# Designing a minibinder for a molluscan U2A'/phosphoprotein 32 family protein

The target is the U2A'/phosphoprotein 32 family A C-terminal domain-containing protein from Mollusca.

Target sequence, possibly a single domain: MALTEAKSGARARWSLAYSNLAGPPVELTRKYGNIIEELDMSNNRVSDLRFLADFPKLNTLVVDHNAIHSHVKIPYMPGLHTIWLNHNSVKNLGIFLETLSKNCPNLRYLSLMNNEAAPSYFNGGTLQQYTEFRYLVISSLSKLEYLDFQPVTQQERREAEKAYSIKVKKKTSKGSIKKSSTENLS

Starting binder: VEKRRQEEFLRRNFSPRQRAELERLLRERSGEAQRILRAHGFRIERDPDTGRPYLAHPGYRIL

The two are predicted to dock like this:
């Protein structure tokens, strides 16, 4: 019993970094897909995430330095809590966030540093653009606790709701779009 | 030791050009430079032995 648990625990975390892979090997997936909880595929050629459906226990995915684009397809992964996506090719934040919010509704940790869709001081973005980026991500992912290794504060969530109250578009028959009534939350 | 982990975090996540810009902001220490640094999660800490400033970011602990 104890030996079996130790073996299973040892196989729950896998790193395939720097392996020139487009996805996890079929043999690994077949043998360990039902056990793996953390998968590191950093520094590979991943552009398709549909393989995640073969990892039902996955809670942590590292795909830094890959070829992931805005229209990447992600299966429904309610148990996935952490995705690191630094250094990829996400260009359209709205399309990407729609996919994440639908398929990873319980995401707690996200990193998007060094993607075109993530403006910052370091890629020529203004502070206002950086703030708007954070607020849009925060408003789209209701359970997010960290974005780009920085905590998501309660104040940021209040500001994000003010800036990006997307759910206010419930009634459009009269062309009226209602935002939050409180205007002094700037 | 913590300073070395901070340097590793920077090396892993920022290009040489971006790291040079971070050093420039650290040396400038203007109000605007500090706003930029703080907005991106950086704090200016001081080495207790030398008094020299360095950049700290909580991300070194997450990885």
């Amino acid at each position: 019993m104890a030996l079996t648990e130790a073996k299973s625990g040892a196989r729950a975390r896998w790193s395939l970094a720097y392996s020139n892979l487009a996805g996890p090997p079929v043999e690994l997936t077949r043998k360990y897909g039902n056990i793996i909880e953390e998968l590191d595929m950093s520094n590979n050629r991943v552009s398709d995430l549909r393989f995640l459906a073969d990892f039902p226990k996955l809670n942590t995915l590292v795909v830094d330095h890959n070829a992931i684009h805005s229209h990447v397809k992600i299966p429904y992964m309610p148990g996935l809590h952490t995705i690191w996506l630094n250094h990829n090719s996400v260009k359209n934040l709205g399309i990407f966030l729609e996919t994440l919010s639908k398929n990873c509704p319980n995401l707690r940790y996200l990193s998007l540093m060094n993607n075109e869709a993530a403006p910052s001081y370091f890629n020529g973005g203004t502070l206002q653009q950086y703030t708007e980026f954070r607020y849009l991500v925060i408003s789209s992912l209701s359970k997010l606790e960290y974005l780009d290794f920085q905590p998501v504060t309660q104040q940021e969530r209040r500001e994000a709701e003010k800036a990006y109250s997307i759910k206010v578009k419930k009634k459009t028959s009269k062309g009226s779009i209602k935002k939050s009534s409180t205007e002094n939350l700037s | 030791v913590e300073k070395r982990r901070q340097e590793e975090f920077l090396r892993r996540n920022f290009s040489p050009r971006q790291r040079a810009e971070l050093e420039r902001l650290l040396r400038e220490r203007s109000g605007e430079a500090q706003r930029i640094l703080r907005a991106h999660g950086f704090r200016i800490e001081r080495d207790p032995d030398t008094g020299r400033p360095y950049l700290a970011h909580p991300g070194y602990r997450i990885l």

All structures and binding outcomes here are computed predictions, not measurements.

## The binder's strand, loops and second helix

Would swapping the binder's H57 for tyrosine, H57Y, loosen its grip on the target? Yes, the predicted grip loosens, so the starting design remains the baseline, the best design so far. In the second strand, H57 rests against target F149, and the larger tyrosine also reaches target M113. However, binder Q18 and H40 lose hydrogen bonds to target N114 and the Y121 backbone, which may outweigh the added contact.

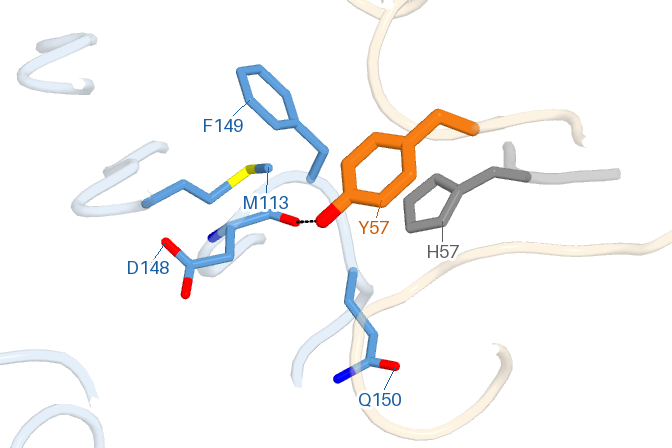
H57Y beside target M113, D148, F149 and Q150, with the old side chain gray, the new one orange and target residues blue. The close-ups each come from a single predicted structure, whose polar contacts are dashed; the text follows the consensus of the predictions, so the two can differ.

How does E21I+P58E affect the bound state? The modelled complex is stabilised, and this variant becomes the baseline. In the second helix, E21 touches and hydrogen-bonds to target Y121; isoleucine gives up the bond but lies against both Y121 and F122. In a binder loop, P58 only grazes target F149, whereas glutamate meets Q150 and P151. A hydrophobic side chain plausibly suits the two aromatic rings, but either swap could supply the gain.

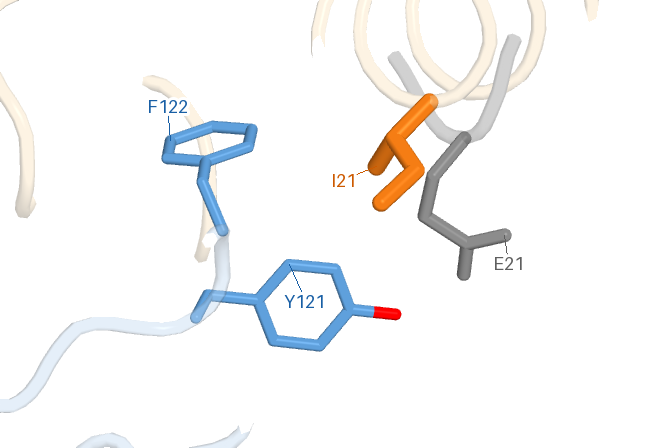
E21I beside target Y121 and F122.

Is the binder improved by L22K+I36V? It appears not; predicted binding worsens, and both swaps are dropped. Lysine keeps the second helix's contact with target F122 but brings a charge to a hydrophobic patch. In the third helix, I36 spans target Y121 and L127, while the shorter valine reaches only Y121. Either change could be responsible.

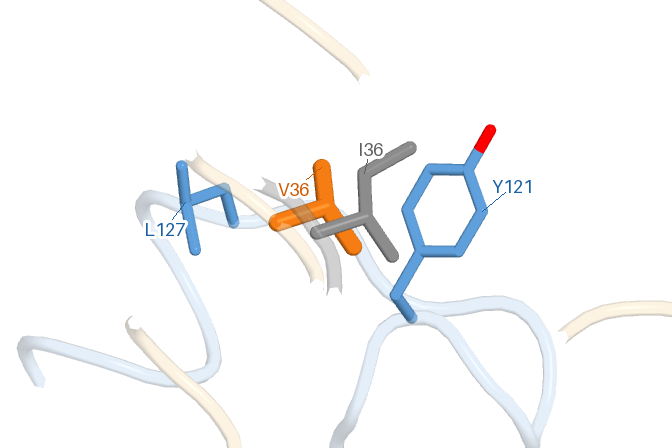
I36V beside target Y121 and L127.

Would V1S+E58V bind better or worse than the baseline? Neither; the prediction is about the same, and the baseline stands. At the binder's N-terminus, serine loses a faint touch on target E38. Valine at loop position 58 keeps target Q150 but lets go of P151. The pose shifts, trading first-helix contacts for C-terminal ones, and these changes may cancel out.

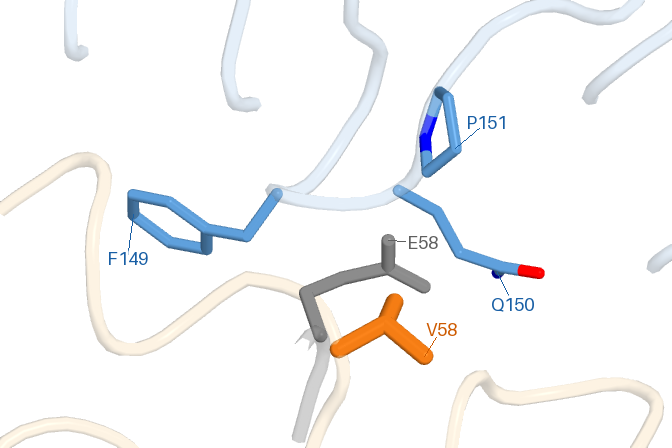
E58V beside target F149, Q150 and P151.

## The target's aromatic patches

If the I62F variant were made, would it lose grip? No, its grip is predicted to tighten, and the swap is kept. In the baseline, I62 near the binder's C-terminus has no lasting contact with the target. Phenylalanine settles against target W84, Y109, Y146 and F149. Its broad, flat ring probably fits this aromatic cluster better than a branched chain, enough to offset some lost first-helix contacts.

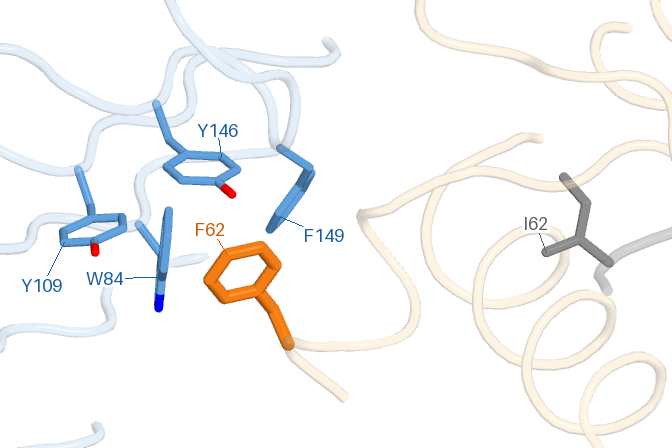
I62F among target W84, Y109, Y146 and F149, with the old binder laid onto the new pose.

What does H40W do to the bound state? It is strongly destabilised in the prediction, so histidine stays. From the third helix, H40 nestles among target Y121, F122 and Y130 and hydrogen-bonds to the Y121 backbone. Tryptophan may be too bulky for that space, but this variant has no reliable modelled pose, so its contacts cannot be read.

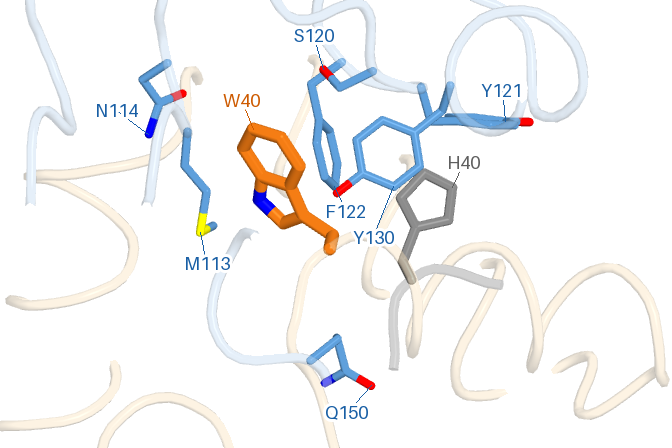
H40W with target M113, N114, S120, Y121, F122, Y130 and Q150.

Does Q18E+F62I improve the binder? It appears not; predicted binding is far worse, and neither swap is kept. Q18, in the second helix, lies against target F122 and hydrogen-bonds to its backbone and to N114. Glutamate, lacking the amide's hydrogen-bond donor, only brushes these residues. F62I undoes the earlier gain and vacates the aromatic cluster, so both swaps probably contribute.

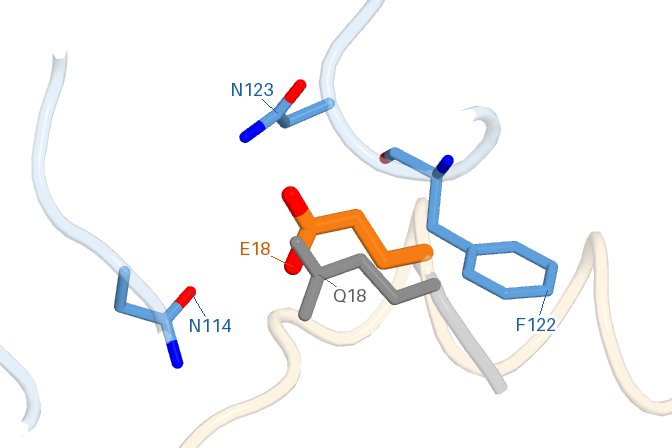
Q18E beside target N114, F122 and N123.

## Along the binder's helices

Would N13F+E58V bind better or worse than the baseline? Better, by prediction, and both swaps carry forward. In the first helix, N13 makes a backbone hydrogen bond to target N114, while phenylalanine brings a ring against target F149. Position 58 goes from skimming target F149 to resting on P151. Since E58V made little difference alongside V1S, the new ring is the likelier cause, though no variant isolates it.

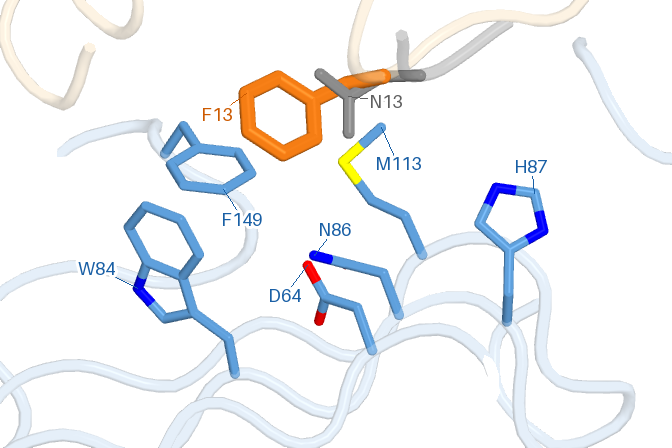
N13F with target D64, W84, N86, H87, M113 and F149.

Would Q18Y+R35Y weaken the binder's hold? Yes, the predicted hold loosens greatly, and the baseline is unchanged. Tyrosine at 18 still hydrogen-bonds to target N114 and touches N114, F122 and N123, but the bond to the F122 backbone disappears. In the third helix, Y35 leans on target L127, which arginine hardly reaches. Both replacements of Q18 lose the same backbone bond, suggesting that it matters, although each comes with a second swap.

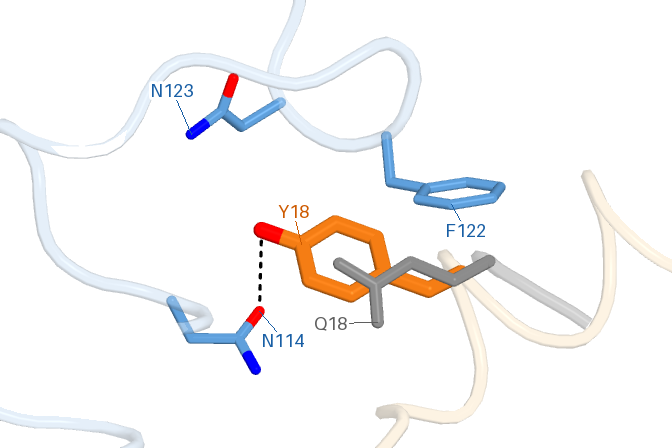
Q18Y beside target N114, F122 and N123.

How would you characterise the impact of K3R+Q6N+R35E on the bound state? The computed complex is stabilised, making this the new baseline. First-helix positions 3 and 6 have no persistent target contact before or after. E35 sits more fully against target L127 than arginine does, presumably through the carbon part of its side chain. Elsewhere, binder R12 regains a salt bridge with target D64, H40 meets target S120, and L63 meets target W84. The benefit may be indirect and cannot be assigned to one swap.

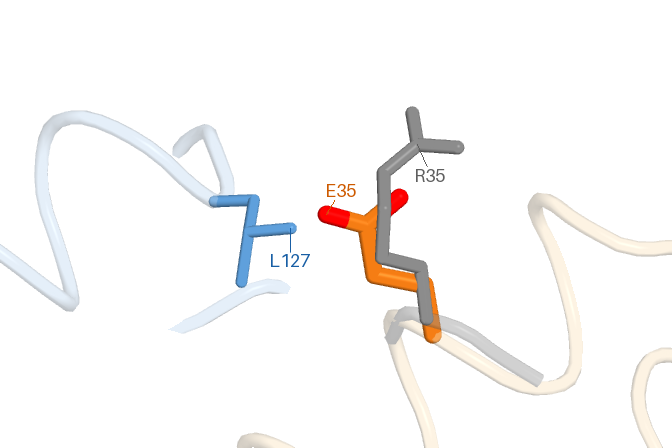
R35E beside target L127.

Is the binder improved by R4E? It appears not; predicted binding is about the same, and R4 stays. Neither residue engages the target steadily from this first-helix position, which probably explains why reversing the charge matters so little.

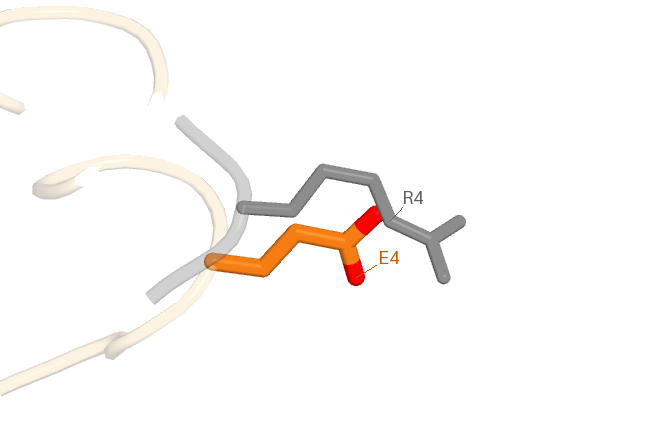
R4E, with no target residue close enough to draw.

Would R12Q bind better or worse than the baseline? Worse, according to the prediction, so arginine is retained. Also in the first helix, R12 pairs with the negative charge of target D64, whereas neutral glutamine merely brushes target H65 and H87. Losing the salt bridge is the likely cost, although some earlier variants that retain R12 lose it without an overall penalty.

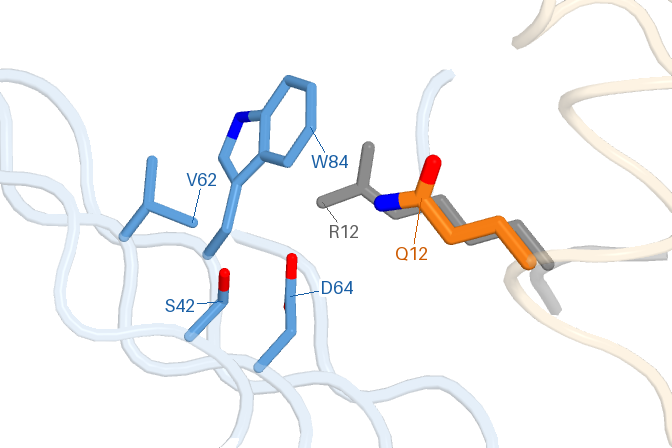
R12Q with target S42, V62, D64 and W84.

## Around target F149 and F122

If F9M+F62Q were made, would the binder lose grip? Yes, its predicted grip loosens sharply, and the variant is set aside. F9 in the first helix rests on target F149, while methionine finds no stable partner. Glutamine at 62 retains only glancing contact with target Y109 and Y146. Both swaps remove a ring from the same aromatic surface, a plausible cause of the loss, though their shares are unknown.

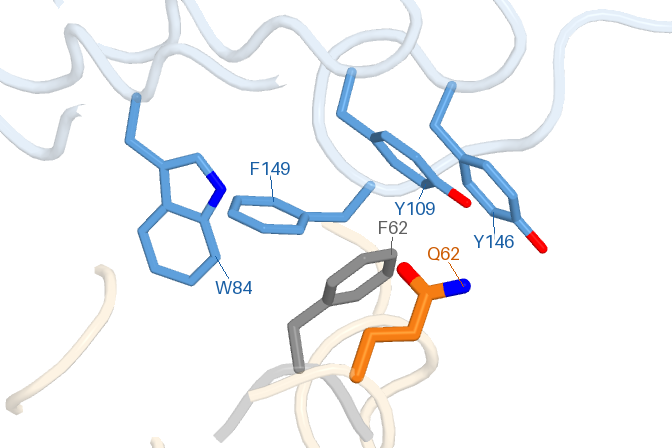
F62Q among target W84, Y109, Y146 and F149.

How does the bound state respond to F14E+V58P? It is predicted to be destabilised, so the baseline stands. Both loop positions touch the target only lightly before and after, with 14 near target F122 and 58 near target F149, so their own contacts explain little. The new charge or the rigid proline may disturb neighbouring parts of the interface: binder F13 loses target M113, I21 loses target Y121, and Q18 loses its bond to target N114.

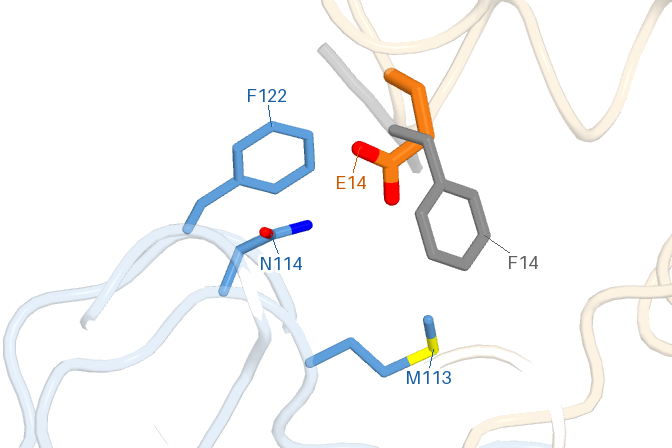
F14E beside target M113, N114 and F122.

Does S15T+L22A make a better binder? It appears not; expected binding is about the same, and neither swap is adopted. Loop residue S15 has no regular target partner, and threonine only skims target H87. In the second helix, alanine still touches target F122 as leucine does, suggesting that position 22 does not need a large side chain.

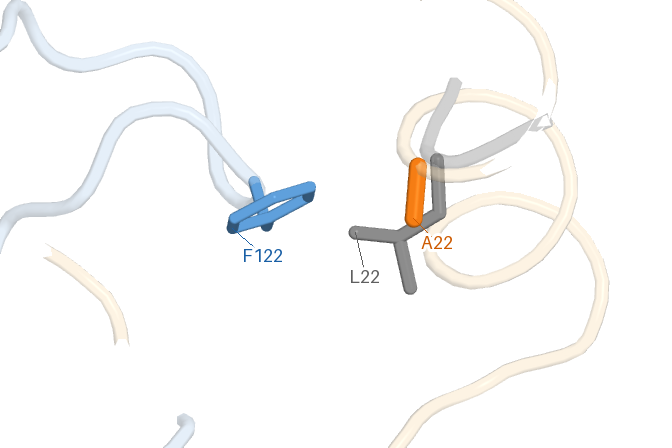
L22A beside target F122.

## The whole interface

The best design is the baseline established by K3R+Q6N+R35E. It differs from the start by K3R+Q6N+N13F+E21I+R35E+P58V+I62F and is predicted to bind far better, with a confidently modelled interface.

Final binder: VERRRNEEFLRRFFSPRQRAILERLLRERSGEAQEILRAHGFRIERDPDTGRPYLAHVGYRFL

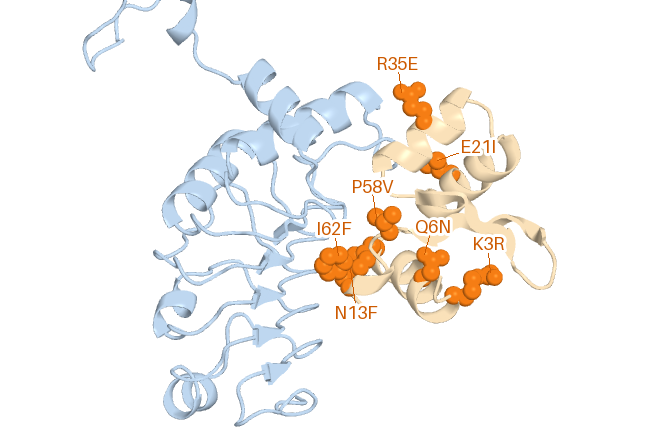
The final complex, with the target pale blue, the binder pale orange and side chains that differ from the start as orange spheres.

The predictions favor a binder that covers two aromatic patches. At target W84, Y109, Y146 and F149, they favor rings. Phenylalanine at binder position 62 has the clearest support, joined by F9 and F13. In the final model, F13 reaches target W84, N86, M113 and F149. Nearby, arginine at binder position 12 complements target D64.

At target Y121 and F122, the predictions favor hydrophobic side chains, as at binder I21, L22, L25 and I36, alongside well-placed polar groups. Glutamine at 18 and histidine at 40 both hydrogen-bond to the target backbone there. Binder position 22 appears to tolerate alanine, and position 4 accepts either charge.

The swaps to avoid, on these predictions, are tryptophan at binder position 40, tyrosine at 57, glutamine at 12 and removal of the ring at 62. Paired swaps also caution against replacing Q18 or putting a charge at 14 or 22. Extra contact tends not to pay when it comes with the loss of a hydrogen bond to the backbone of target Y121 or F122.